The target was RnhA from Lepeophtheirus salmonis.

Target sequence: MGFLRSSDNYVKVYTDGSRKPPRSGGIGVFFGQCNINNVSERAQEPVESSHCAEVQAATKAIKVLKRHHETNVNLFTDSDVLNENRTNAGNHRWWNEYNAAKSDLGKVIMISI

Starting minibinder sequence: MTEFEKRQKESLMRTAKEDFGPDDIELLPFYQSGDYFVQPFRMKKTGKIKTLTLSADPKININ

Predicted complex (target, then binder):
Amino acid sequence: MGFLRSSDNYVKVYTDGSRKPPRSGGIGVFFGQCNINNVSERAQEPVESSHCAEVQAATKAIKVLKRHHETNVNLFTDSDVLNENRTNAGNHRWWNEYNAAKSDLGKVIMISI
Amino acid sequence: MTEFEKRQKESLMRTAKEDFGPDDIELLPFYQSGDYFVQPFRMKKTGKIKTLTLSADPKININ
């Protein structure tokens, strides 16, 4: 199964992140049924909030799509932090990686679900 | 409104209608929030407000 696509040929991807206290969490990235690129793995620790895991999941999706030479993406998430583009001030490694990956990829439409 | 802004607004409107159904949503006023364009819309059946966003930086959105 290949990537799900919009009529404008944007790749559709769904991301999710969760926290498992005290310090762990998981990420999921769904490109479509039976897609070999689908991700279900542990988030990088420490996972201090669900927002951390959600940001990691979105970053993973973007990096996978970059590797496949995709530049136009519809990214579906229920993360208010991602959808409101709230970036924390200071030294937030995961936000920095996310913003860099998003800029490097191309056109990313964030879609709230 | 610049030609770039018009194109990005049209892209967000098309995406919203395609993914959520043109008869199932009500588009709300498009706006810019900092470095991002935002297209809010309302689901007619539930009244829930959802958004689409993308970067307002023309260097990033070259397509």

All structures and binding effects described here were predicted by computation, and none was measured.

## Design 1: S11→W

The starting sequence served as the first template. S11→W replaced a serine in the binder's first helix that hydrogen-bonded to target K107. With this swap, the binder was predicted to hold the target far less firmly. No reliable bound structure emerged, perhaps because the bulky indole did not fit.

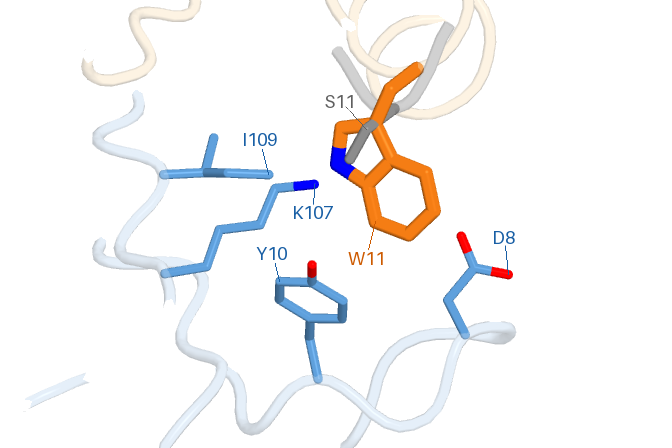
S11→W near target D8, Y10, K107 and I109, with the old side chain gray, the new one orange and target residues blue. Dashes in these pictures mark polar contacts in a single prediction; some don't hold up in repeat predictions, and the text doesn't count them.

## Design 2: R14→K and T51→H

Binder R14, in the helix, formed a salt bridge with target D8, while T51, in the binder's fourth strand, paired backbones with target S112. Once R14→K and T51→H were introduced, predicted binding became much weaker. The complex could not be modeled with confidence, and this design alone could not assign blame.

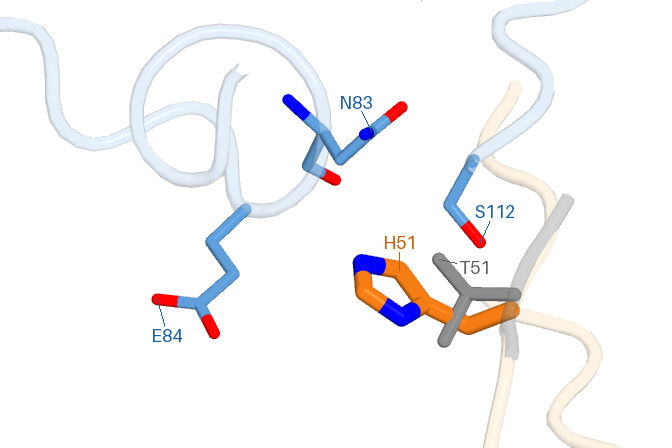
T51→H beside target N83, E84 and S112.

## Design 3: T53→Y

Binder T53, also in the fourth strand, hydrogen-bonded backbone to backbone with target M110. As far as predicted binding went, T53→Y was detrimental. The binder's placement became uncertain. A large aromatic ring may have crowded the paired strands.

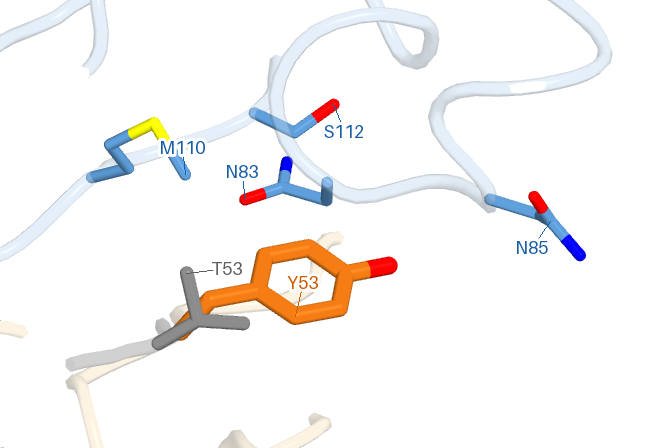
T53→Y among target N83, N85, M110 and S112.

## Design 4: R14→K

This design looked at R14→K alone, at the salt bridge to target D8. The predicted call was enhanced binding, and it became the template. Lysine kept the salt bridge and also packed against D8, suggesting that its slimmer side chain fitted better. By inference, T51→H had been the liability in design 2.

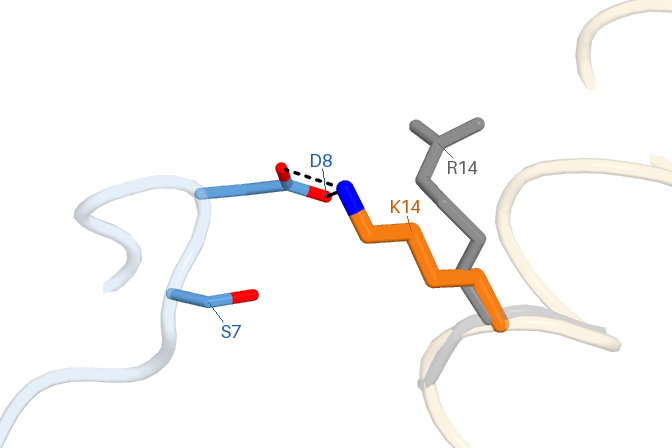
R14→K next to target S7 and D8.

## Design 5: E18→M and K50→E

Binder E18, in the helix, lay against target loop residues S6 and S7 and hydrogen-bonded to S7. Binder K50, in the fourth strand, rested on target S112 and I113. Modeling suggested that, upon E18→M and K50→E, the binder lost much of its affinity. No dependable pose remained. Methionine's poor hydrogen bonding, the charge reversal at 50, or both could have been responsible.

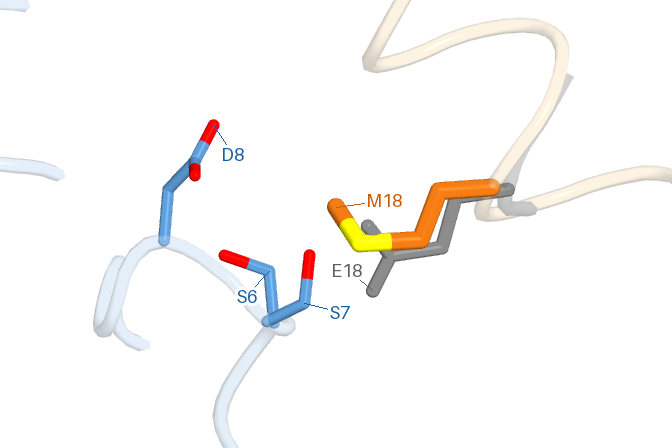
E18→M, laid onto the earlier design's pose, with target S6, S7 and D8.

## Design 6: S11→A

The swap under evaluation was S11→A, which removed the hydroxyl that bonded to target K107. The result was a far looser predicted binder than the template. Alanine only grazed target I109. Since small and large replacements both fared badly, the serine's hydrogen bond probably mattered in itself.

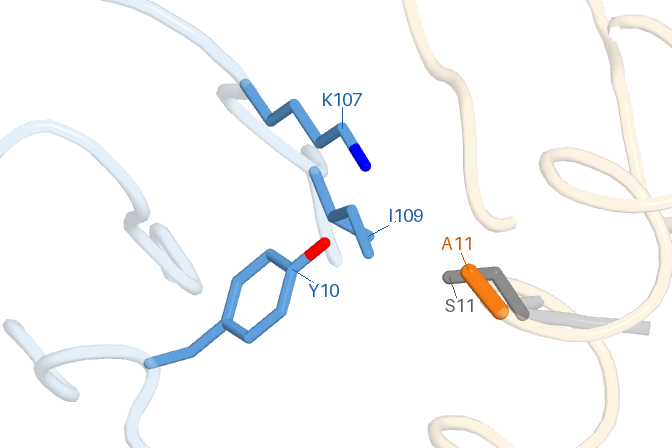
S11→A near target Y10, K107 and I109.

## Design 7: K50→N and N63→W

Binder K50 leaned on target S112 and I113, and the binder's terminal N63 hydrogen-bonded to target N72. With K50→N and N63→W, the binder was expected to grip the target much less firmly. It found no clear position on the target. Asparagine may have lacked lysine's reach, or tryptophan may have been too large for a polar site.

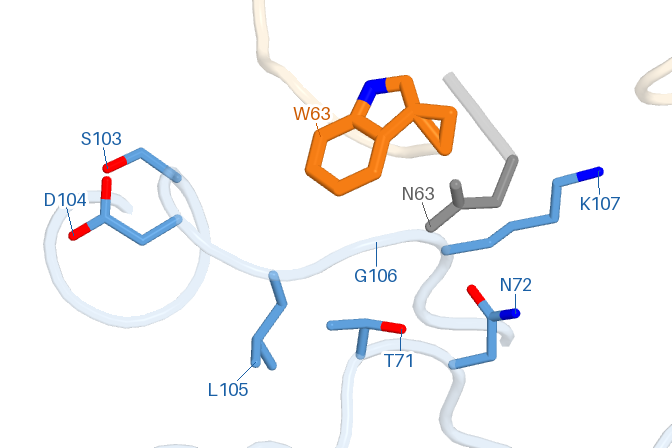
N63→W with target T71, N72 and the stretch from S103 to K107.

## Design 8: I62→Q

I62, in the binder's C-terminal loop, had no lasting contact with the target. Once I62→Q was introduced, the design became a tighter predicted binder and the new template. Glutamine made no steady contact either, but neighboring N61 now packed against target K107. A polar residue may have let the tail settle differently.

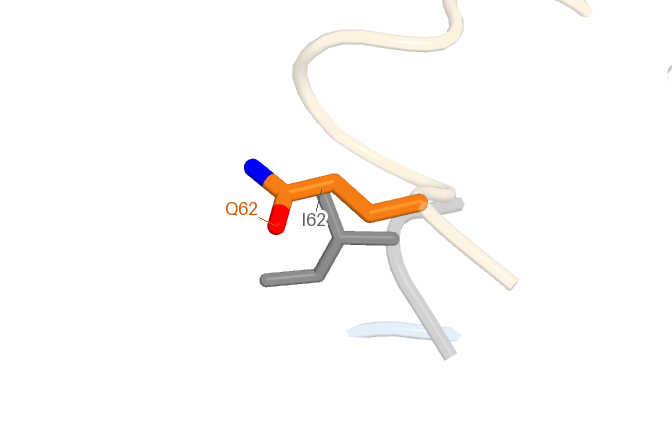
I62→Q, with no target residue close enough to be drawn.

## Design 9: T53→S

T53→S removed a methyl group from the binder residue whose backbone paired with target M110. For modeled binding, the swap was strongly detrimental. There was no trustworthy pose to explain why, although serine favors strand conformations less than threonine does.

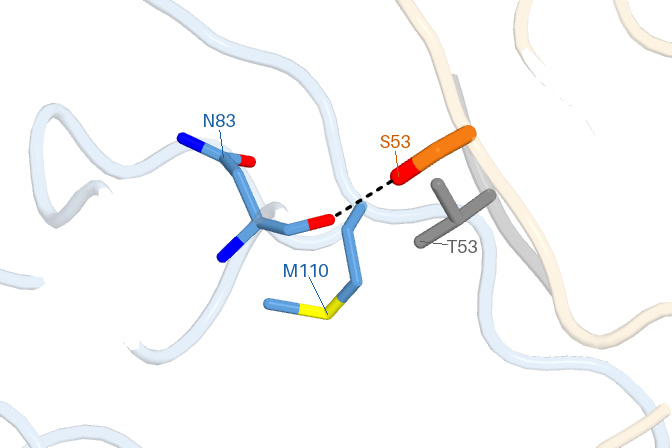
T53→S beside target N83 and M110.

## Design 10: T53→S and L54→T

This design looked at T53→S again, opposite target M110, now with L54→T, which replaced a leucine lying against target K107 and I109. The prediction was enhanced binding, and both swaps entered the template.

S53 kept the backbone pairing, while T54 touched target K107 and hydrogen-bonded to the backbone of target V108. In the binder's tail, Q62 paired backbones with target G106, N63 engaged target N72 and K107, and I60 left target S103. Comparison with design 9 credited the rescue to L54→T, whose smaller, β-branched side chain may have steadied the strand.

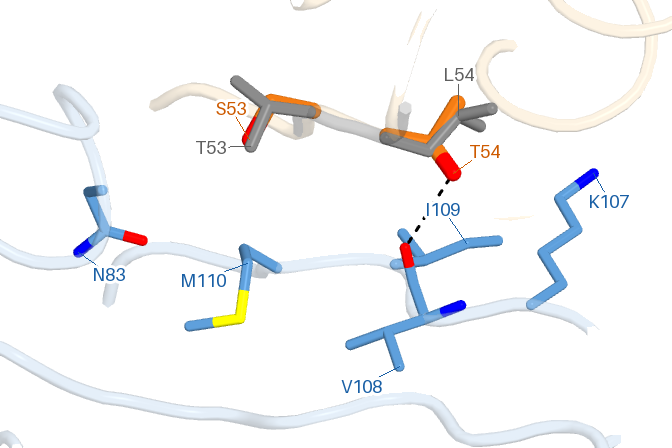
T53→S and L54→T with target N83 and K107 through M110.

## Design 11: N61→W

N61, in the binder's tail, packed against target K107. Modeling suggested that N61→W cost the binder a great deal of affinity. Tryptophan still touched K107, but binder Q8 and S11 lost their hydrogen bonds to that lysine, and binder Q62 lost target G106. The ring probably disturbed this polar cluster, and new bonds from binder K50 and T51 did not compensate.

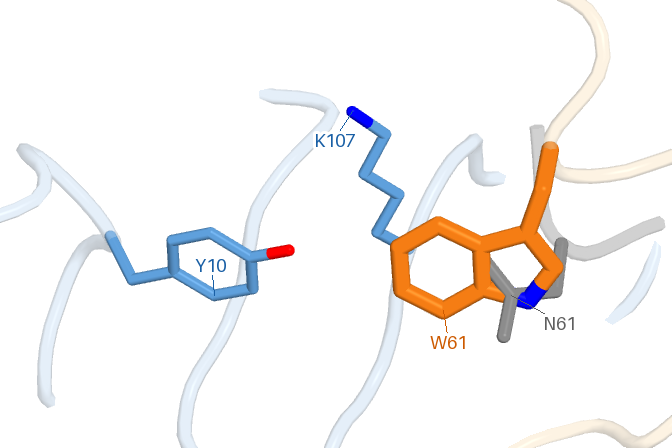
N61→W near target Y10 and K107, with the old binder laid onto the new pose.

## Design 12: S53→L

Next under evaluation was S53→L, at the backbone pairing with target M110. The resulting binder was computed to be far looser than the template. That pairing survived, but binder T51 lost a hydrogen bond to target S112, and binder N61 and Q62 let go of target K107 and G106. Leucine's bulk may have shifted the strand and tail.

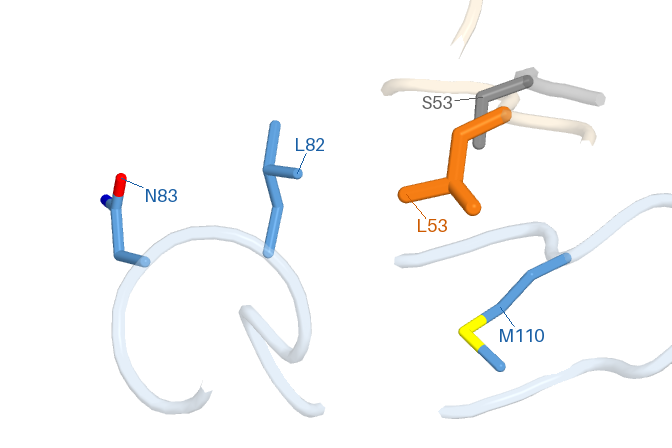
S53→L among target L82, N83 and M110.

## Design 13: S53→M

S53→M put a long, flexible side chain on the same residue paired with target M110. With it, the modeled binder held the target far less firmly. Methionine kept the pairing and packed against target N83 and M110. Binder S33 and K50 gained hydrogen bonds, while binder Y36 lost touch with target N85. These contacts did not explain so large a drop.

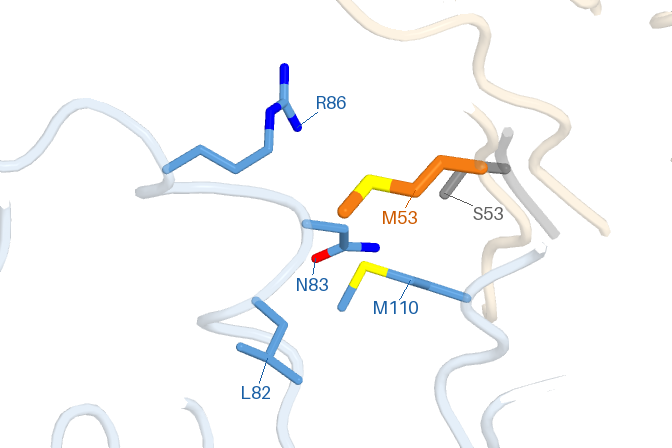
S53→M among target L82, N83, R86 and M110.

## Design 14: T54→V

Binder T54 touched target K107 and hydrogen-bonded to the backbone of target V108. Once T54→V was introduced, predicted binding became tighter, and this design took over as the template. Valine gave up the hydrogen bond but packed against both K107 and I109 of the target. It likely combined threonine's compact, strand-favoring shape with the hydrophobic contact that leucine had made.

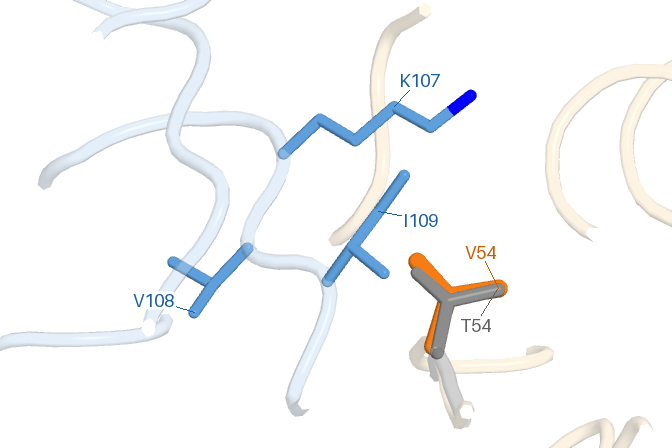
T54→V beside target K107, V108 and I109.

## Design 15: E18→Q and D19→S

Binder E18 engaged target S6 and S7, while its helix neighbor D19 formed a salt bridge with target K12 and lay against target F76. In terms of predicted binding, E18→Q with D19→S was highly detrimental. Q18 hydrogen-bonded to target S7 and D8, and S19 merely brushed target F76 and I111, with the salt bridge gone. Either lost charge could have contributed.

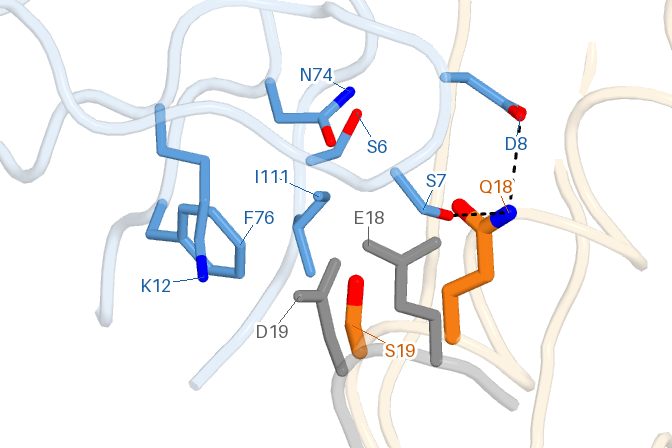
E18→Q and D19→S with target S6, S7, D8, K12, N74, F76 and I111.

## Design 16: S53→P

This design looked at S53→P, where the binder's backbone bonded to target M110. The predicted call was sharply reduced binding, and no convincing complex formed. Proline lacks an amide hydrogen and restricts the backbone, so it probably broke the strand pairing.

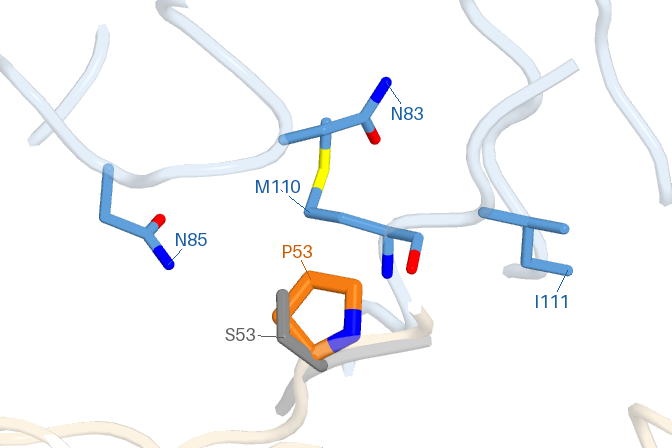
S53→P, laid onto the earlier design's pose, with target N83, N85, M110 and I111.

## Design 17: D19→N and N61→S

Binder D19 contacted target K12 and F76, and binder N61 rested against target K107. Modeling suggested that, upon D19→N and N61→S, affinity fell steeply. N19 stayed against F76 but offered K12 a hydrogen bond in place of the salt bridge. S61 scarcely reached target G106 and K107, and binder Y36 lost target N85 and K102. The missing charge was a plausible cause, though neither swap was tested alone.

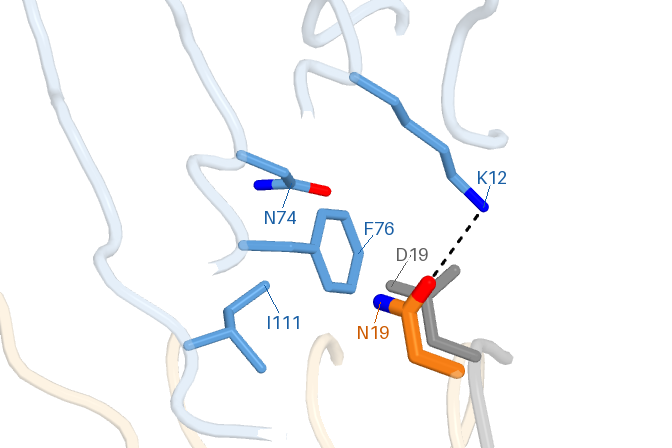
D19→N near target K12, N74, F76 and I111.

## Design 18: E18→Q

Here E18→Q was evaluated alone, neutralizing the glutamate that lay along target S6 and S7. The result was predicted to bind far more loosely than the template. Glutamine hydrogen-bonded to target S7 and D8 but lost the packing and the bond to the S7 backbone. This loop apparently preferred a carboxylate, a strong acceptor for backbone amides and serine hydroxyls.

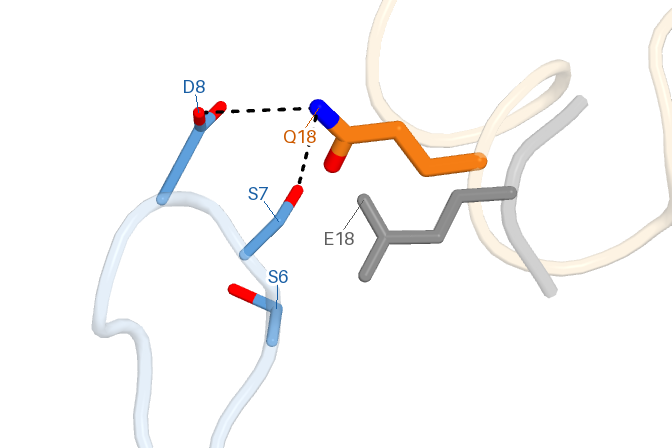
E18→Q beside target S6, S7 and D8.

## Design 19: Q8→D and I60→T

Binder Q8, in the helix, hydrogen-bonded to target K107, and binder I60, in the tail, packed against target S103. With Q8→D and I60→T, the binder was predicted to hold on much less firmly. The new aspartate formed a salt bridge with K107, but binder S11 and N63 lost that lysine, and T60 only skimmed target S103 and G106. A repositioned lysine or poorer tail packing may have outweighed the new charge pair.

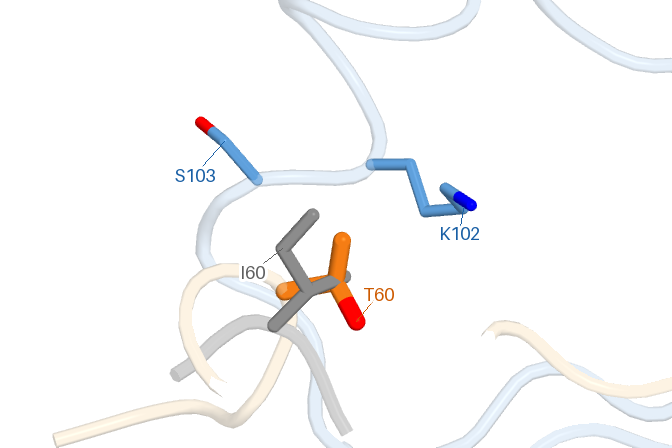
I60→T next to target K102 and S103.

## The best design and what the predictions favored

Design 14 ranked highest, carrying R14→K, T53→S, L54→V and I62→Q. Its predicted binding was far better than that of the starting sequence, and its interface was modeled with confidence.

Final sequence: MTEFEKRQKESLMKTAKEDFGPDDIELLPFYQSGDYFVQPFRMKKTGKIKTLSVSADPKINQN

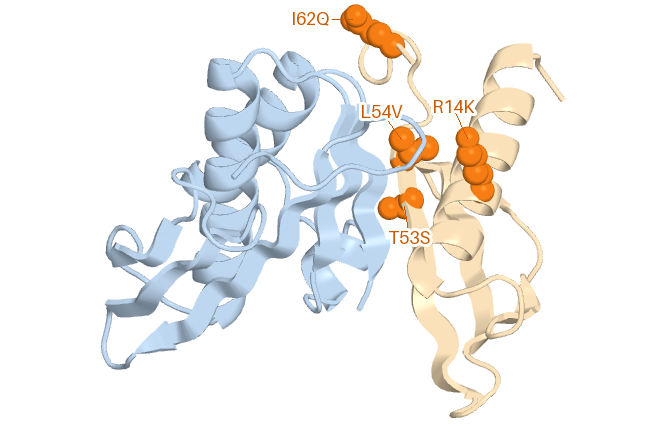
The whole final complex, with the target pale blue, the binder pale orange and the side chains that differ from the start as orange spheres.

The predictions favored a binder strand paired with the target's, with binder positions 51 and 53 bonded to target S112 and M110. Binder L12, F20, L52 and V54 covered the hydrophobic target residues I109 and I111. Position 54 did best with compact, β-branched valine. Position 53 suited a small side chain, though serine succeeded only beside threonine or valine at 54. Tyrosine, leucine, methionine and proline at 53 were all disfavored, as, by inference, was histidine at 51.

On the binder's helix, the predictions favored lysine at 14 against target D8, glutamate at 18 against target S6 and S7, and probably aspartate at 19 against target K12. Around target K107, they favored binder Q8 and S11 as neutral hydrogen-bond partners, with N61 packed alongside and polar glutamine at 62. The swaps to avoid, on these predictions, were those that neutralized the helix's interface acids, removed the S11 hydroxyl or put bulky rings near target K107.